Interviewer: Which surface of the target, a Lachnospiraceae holo-[acyl-carrier-protein] synthase, does this nanobody cover?

Target: MILGIGCDLLEIGRMERLLRRRTGLNRIFTERELSHAAGRSAVLAGDFCVKEALSKAFGTGLSAFSLPEVEVLRDPAGKPYVVLYGRARALYERLGGRRILVSISDTRELVMAQALLEG

Starting binder: EVQLVESGGGLVQPGGSLRLSCAASGFNIDFSWLSWVRQAPGKGLEWVATIRAIFDYIDYVDSVKGRFTISRDNAKKSLYLQMNSLRAEDTAVYYCAKSLGPYTGPDYRGQGTLVTVSS

Computed backbone of the complex, before any changes:
Amino acid sequence: MILGIGCDLLEIGRMERLLRRRTGLNRIFTERELSHAAGRSAVLAGDFCVKEALSKAFGTGLSAFSLPEVEVLRDPAGKPYVVLYGRARALYERLGGRRILVSISDTRELVMAQALLEG
Amino acid sequence: EVQLVESGGGLVQPGGSLRLSCAASGFNIDFSWLSWVRQAPGKGLEWVATIRAIFDYIDYVDSVKGRFTISRDNAKKSLYLQMNSLRAEDTAVYYCAKSLGPYTGPDYRGQGTLVTVSS
Repeated sequence: MILGIGCDLLEIGRMERLLRRRTGLNRIFTERELSHAAGRSAVLAGDFCVKEALSKAFGTGLSAFSLPEVEVLRDPAGKPYVVLYGRARALYERLGGRRILVSISDTRELVMAQALLEG
Repeated sequence: EVQLVESGGGLVQPGGSLRLSCAASGFNIDFSWLSWVRQAPGKGLEWVATIRAIFDYIDYVDSVKGRFTISRDNAKKSLYLQMNSLRAEDTAVYYCAKSLGPYTGPDYRGQGTLVTVSS
């Protein structure tokens, strides 16, 4: 059963500007996310879009949990997936979630992510 | 819990200025879409301005551009609307609102503060 769906769009240039300021990245991203991205703005923009899309699928927006509590990783084939911690995990369980599916797409200027919550 | 409390409304003459404040709690205001919306007597809600600090996003409805300035103070967890060159058509109850996106309707709003612009 589909419990929720969300999507998000972000201009990669906005993430580029955020990264140049170098403030508060640990409030947004985990060490593994930062390490995997290796400074690439499009990768971090995609990770951010997944967190946002999932927050919409939960129906809460980003205010319901700390951003690093949704960790966006890649499997060996490069497919994105999420790991939940803390309040994000508690919310997922309270909603009756059984699986989260995510997808990321980009152009030179934009990234989009989609999240689907199955129960 | 999300809490939004507006203040600063009052009676002002056309051409005058007011500054509205919104005390915000229960969420991270830096990552959230925050807005001012207003409701004139007998009318529906009208979006006025939106801010999202993380990506330096600010936008206004055309009728207030150049006259109103939205801002925030993260340390004080406050959102502001500086209203200059006020006109009779600006008379409304003004609400501080939190939403899932820049142009989606609010999922939370405060009690409102009345602004009356009349001679």

Designer: A largely helical patch, mixing hydrophobic and charged residues, and a neighbouring loop. All structures and binding effects here are a prediction model's presumably reasonable guesses, not measurements. Numbering is sequential, not an antibody scheme. Each step alters the template, the best binder so far.

Interviewer: First come F31->L in CDR1 and F55->R in CDR2. F31 touches target R27, I28 and L67; F55 nestles among target L10, R14, M15, L18 and F48. Do these swaps enhance binding?

Designer: No, predicted binding falls sharply, with no reliable pose. Arginine probably suits that greasy pocket poorly, though either swap could be responsible.

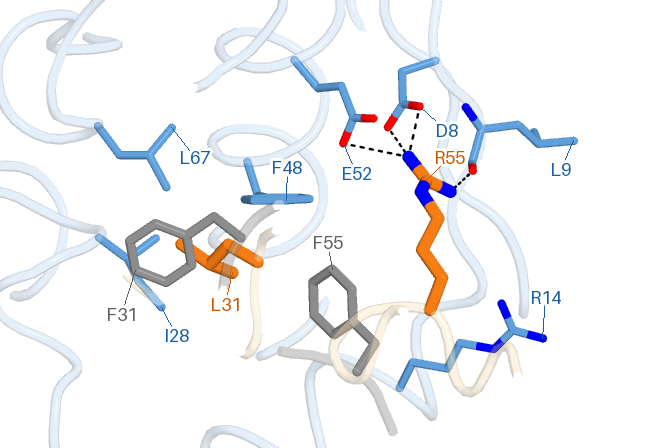
F55->R and F31->L (old side chains gray, new orange) near target R14, I28 and F48 (blue). In every panel, a dashed line is a polar contact in that particular model; a bond that most other predictions lack is treated as absent in the text.

Interviewer: In CDR1, D30 forms a salt bridge with target R27, while S32 has no steady partner. Are D30->A and S32->M tolerated?

Designer: Yes, with predicted affinity about unchanged, so the template stays. The bridge goes, but M32 meets target L62 and S63, perhaps compensating.

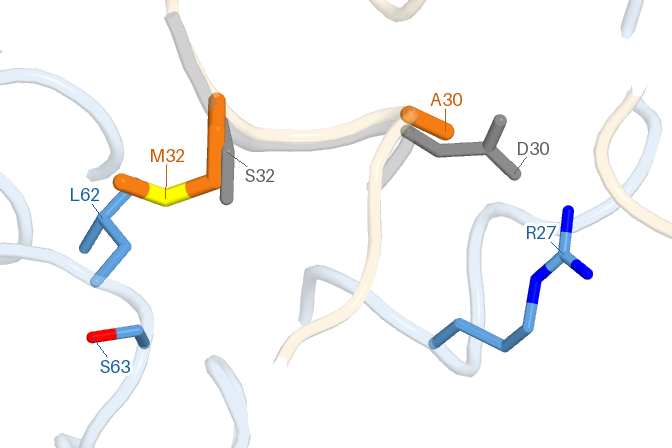
S32->M and D30->A beside target R27, L62 and S63.

Interviewer: Next are S32->D, R52->K, D56->L and D107->S. In CDR2, R52 touches target F48 and pairs with target E52, while D56 pairs with target R21. The others lack steady contacts. Is this a weaker binder?

Designer: Yes, it is predicted weaker, and its placement is uncertain. Disturbing the salt bridges is a plausible cause.

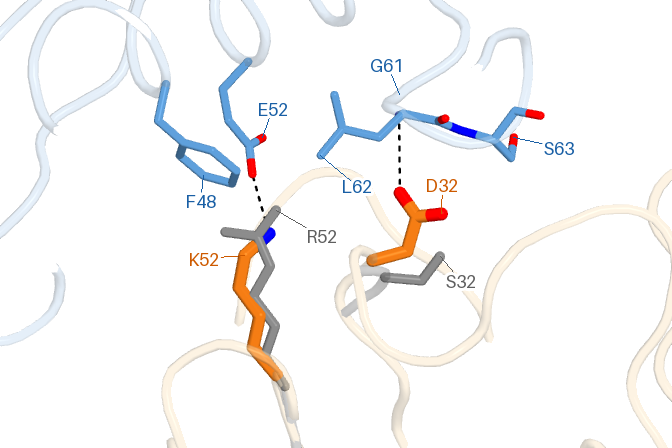
R52->K and S32->D near target F48, E52 and L62.

Interviewer: G26->N, N28->E, D30->Q and R52->Y replace a contact-free glycine, an asparagine grazing target R27, and the partners of target R27 and E52. Is this worse than the template?

Designer: Yes, far worse in the model, which cannot place it reliably. Neutral replacements cannot keep those charge pairs, but no swap is isolated.

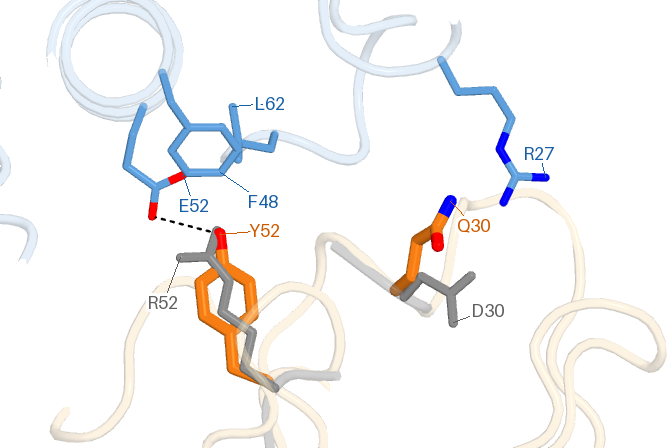
R52->Y and D30->Q with target R27, F48 and E52.

Interviewer: R52->N replaces the arginine against target F48 and E52, and D107->Y changes a CDR3 residue without steady contacts. Does binding improve?

Designer: No, computed binding drops steeply, leaving no trustworthy pose. Asparagine is short and neutral, so it probably cannot fill arginine's role.

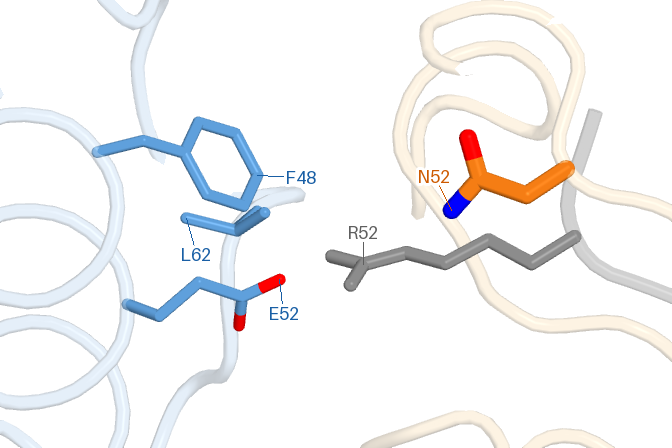
R52->N near target F48, E52 and L62.

Interviewer: S32 lacks a partner, and L100 in CDR3 only brushes target E52, K56, T60 and G61. Are S32->I and L100->M tolerated?

Designer: Yes, predicted affinity even improves, and both enter the template. I32 rests on target L62 and S63, while M100 lies along target K56, G59, T60 and G61. Isoleucine's bulk and methionine's flexible reach may fit this loop more closely.

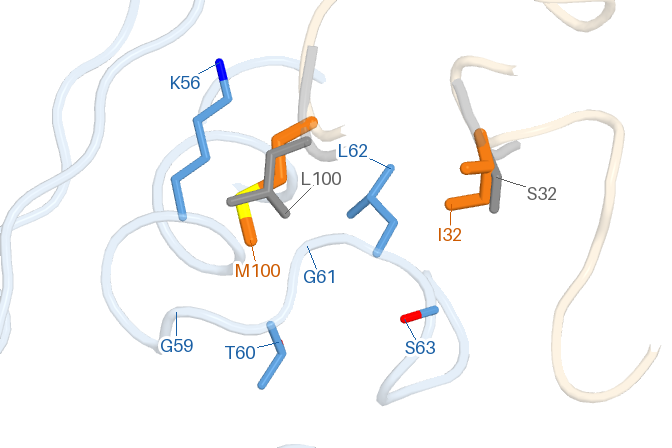
L100->M and S32->I along target K56 and G59 through S63.

Interviewer: R52->N now accompanies Y57->Q in CDR2. R52 meets target F48 and E52, and Y57 leans on target R14. Does this weaken the binder?

Designer: Yes, greatly, by prediction, and no dependable pose emerges. Losing the arginine is a likely cause, and losing the tyrosine ring may add to it.

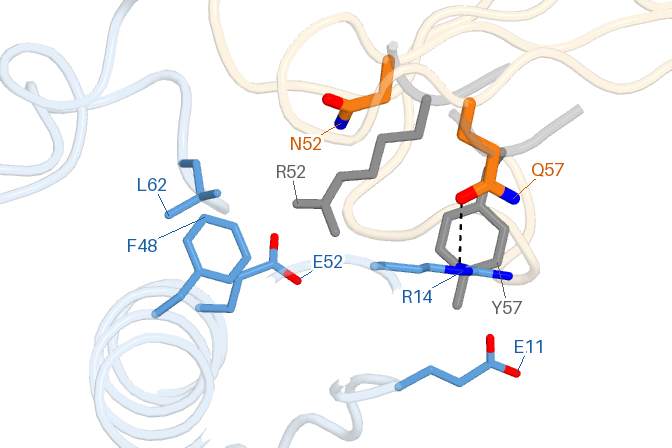
R52->N and Y57->Q near target R14, F48 and E52.

Interviewer: W33->Y changes a CDR1 residue grazing target E52, and M100->L changes the methionine along the target loop. Is this worse than the template?

Designer: Yes, modelled binding is worse. Y33 holds no steady contact and L100 only skims the surface, although binder K98 gains a hydrogen bond to target T60's backbone. Looser packing may outweigh that gain.

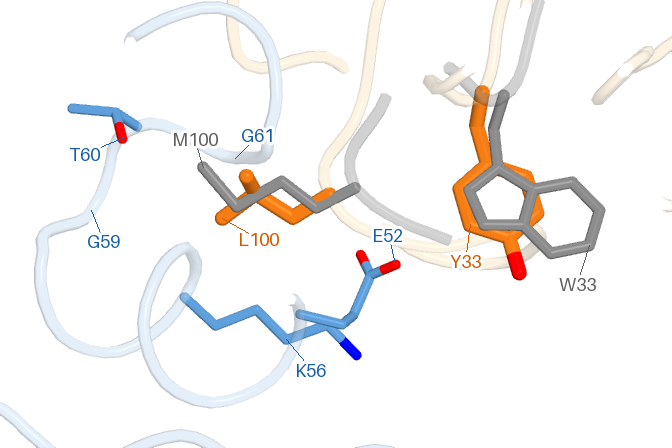
M100->L and W33->Y beside target E52, K56 and T60.

Interviewer: In CDR1, G26 now brushes target S63 and F27 rests against it. Do G26->T and F27->L enhance binding?

Designer: Yes, predicted binding improves, and both are kept. T26 still only brushes target S63, while L27 contacts it and target R87. Binder N28 gains hydrogen bonds to the target backbone at L62 and F65, as binder K98 does at T60. CDR1 may be settling more closely.

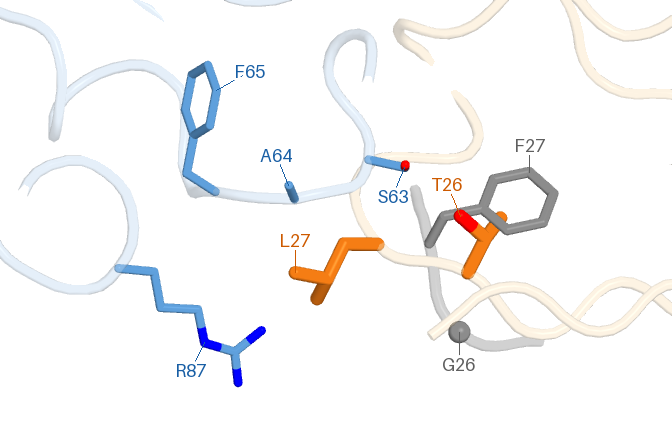
F27->L and G26->T near target S63, F65 and R87.

Interviewer: R52 pairs with target E52, while K98 in CDR3 bonds to target T60 and touches target S63. Are R52->N and K98->Q tolerated?

Designer: No, much predicted affinity is lost, and the pose is unresolved. Every variant replacing R52 has suffered, so the cost of changing K98 is unclear.

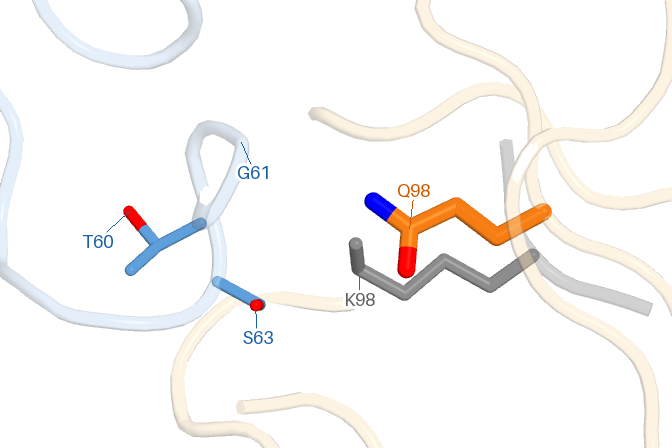
K98->Q beside target T60, G61 and S63.

Interviewer: L27 touches target S63 and R87, and M100 covers target K56 and the loop. Do L27->Y and M100->S weaken binding?

Designer: Yes, it is computed to be far weaker. Y27 hydrogen-bonds to target R87, but S100 scarcely reaches target E52 and K56. Serine seems too small to replace methionine's packing.

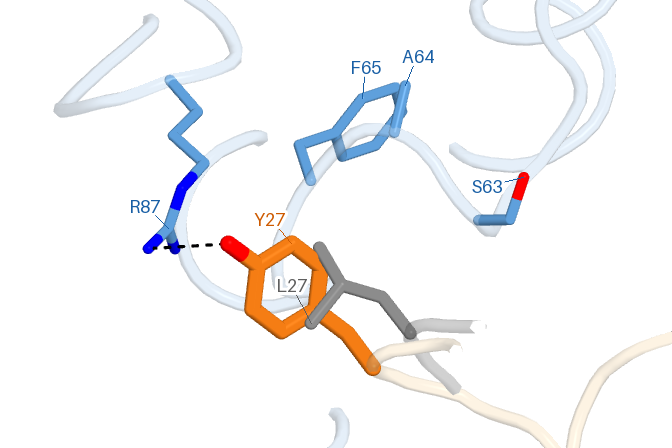
L27->Y near target S63, F65 and R87.

Interviewer: Now I32->N and I54->V. I32 sits on target L62 and S63; I54 in CDR2 touches target L18, I28 and F48, and its backbone bonds to target R21. Is this a worse binder?

Designer: Yes, far worse, as modelled. N32 barely meets the loop, and V54 keeps the bond but packs only against target L18. Both swaps plausibly reduce hydrophobic burial.

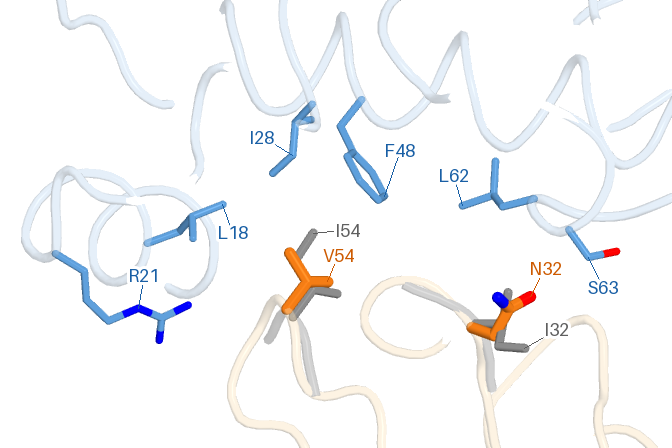
I54->V and I32->N among target L18, I28, F48 and L62.

Interviewer: Take I29->F and D30->E in CDR1, with T104->S and G105->P in CDR3. Only D30 has a steady partner, target R27. Does this enhance binding?

Designer: Yes, expected binding improves, and all four join the template. E30 keeps the salt bridge, the others still lack steady contacts, and binder L27 loses target R87. The contacts do not explain the gain.

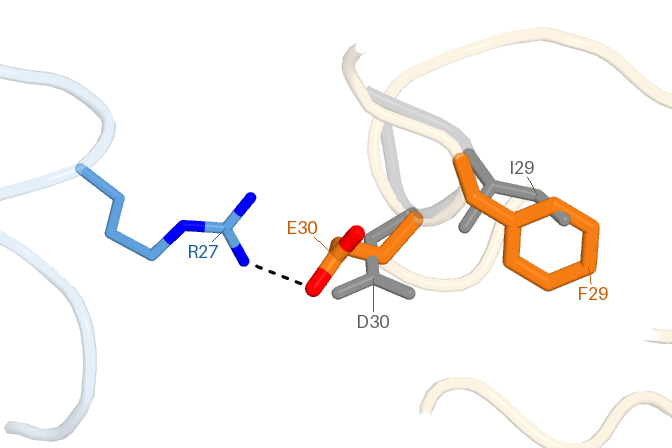
D30->E and I29->F with target R27.

Interviewer: E30->Y replaces the partner of target R27, and F55->L replaces the ring in the hydrophobic pocket. Are they tolerated?

Designer: No, predicted affinity falls heavily. L55 keeps the same partners, but Y30 only grazes target R21 and R27. Binder L27 and I32 lose target F65 and L62, respectively. The missing bridge may loosen CDR1, and leucine may fill the pocket less fully.

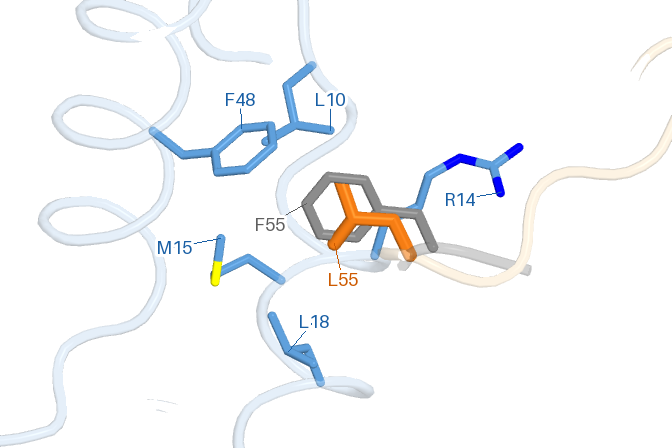
F55->L among target L10, R14, M15, L18 and F48.

Interviewer: T26 skims target S63, while Y57 lies against target R14 and now hydrogen-bonds to it. Do T26->R and Y57->M make a weaker binder?

Designer: Yes, weaker in the prediction. R26 has no steady contact, and M57 touches target R14 without the bond. Binder L27 also loses target F65. These losses may outweigh a new bond from binder K98 to target S63.

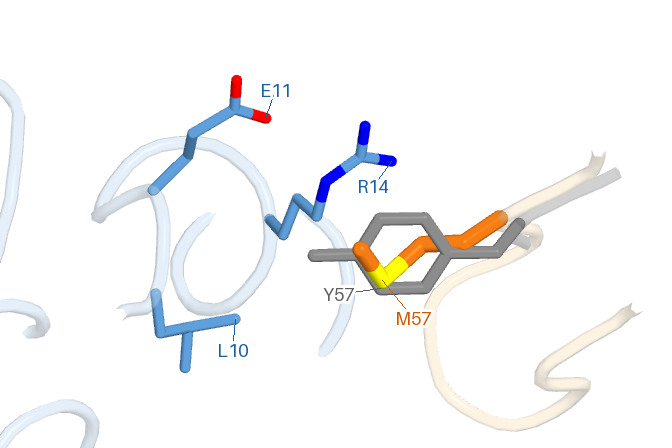
Y57->M beside target L10, E11 and R14.

Interviewer: I32->S and M100->L restore the starting residues at two positions lying on the target loop. Is this worse than the template?

Designer: Yes, computed binding is worse. S32 loses steady contact and L100 touches only lightly. Binder I54 leaves target I28, and binder K98 loses its bond to target T60. The isoleucine and methionine together may steady neighbouring contacts.

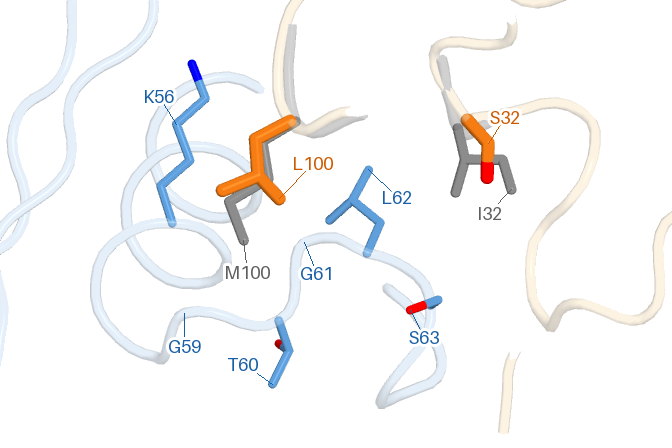
M100->L and I32->S along target K56, T60, L62 and S63.

Interviewer: T26 grazes target S63, and E30 pairs with target R27. Do T26->E and E30->R enhance binding?

Designer: No, they greatly reduce predicted binding. E26 still only grazes, while R30 puts positive charge against target R27. Binder F31, I32 and K98 lose their contacts with target R27, L62 and T60, respectively. Repulsion is the likely cause.

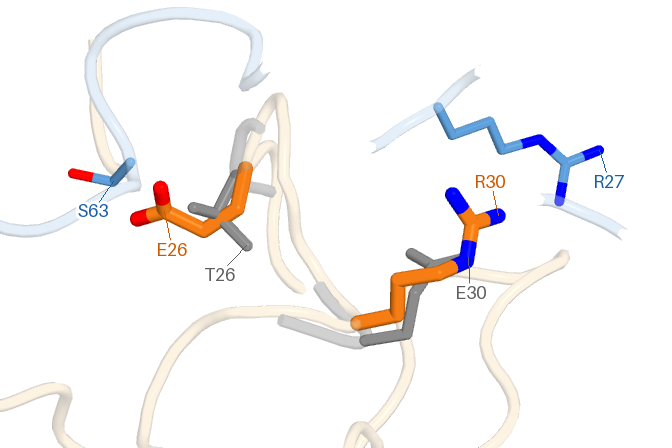
E30->R and T26->E near target R27 and S63.

Interviewer: Which design comes out best?

Designer: The one carrying G26->T, F27->L, I29->F, D30->E, S32->I, L100->M, T104->S and G105->P. It is predicted to bind far better than the start, with a confidently modelled interface.

Final binder: EVQLVESGGGLVQPGGSLRLSCAASTLNFEFIWLSWVRQAPGKGLEWVATIRAIFDYIDYVDSVKGRFTISRDNAKKSLYLQMNSLRAEDTAVYYCAKSMGPYSPPDYRGQGTLVTVSS

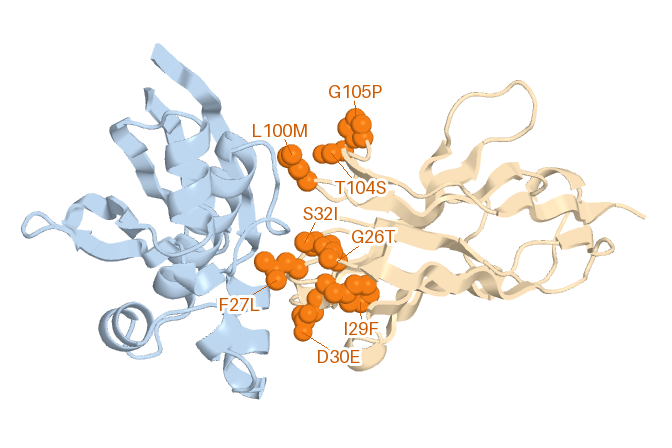
The final complex, with the target pale blue, the binder pale orange and changed side chains as orange spheres.

Interviewer: What does this target want from a binder?

Designer: The predictions favor substantial hydrophobic side chains at binder 31, 54 and 55, surrounded by complementary polar ones: acids at 30 and 56 for target R27 and R21, arginine at 52 for target E52, and tyrosine at 57 for target R14. Along the target loop, they favor packing by binder L27, I32 and M100, with N28 and K98 bonding to the target backbone. They disfavor replacing R52, positive charge at binder 30 or 55, and smaller or polar residues at 32, 54 and 100. Because the swaps come in groups, each single-position preference remains an inference.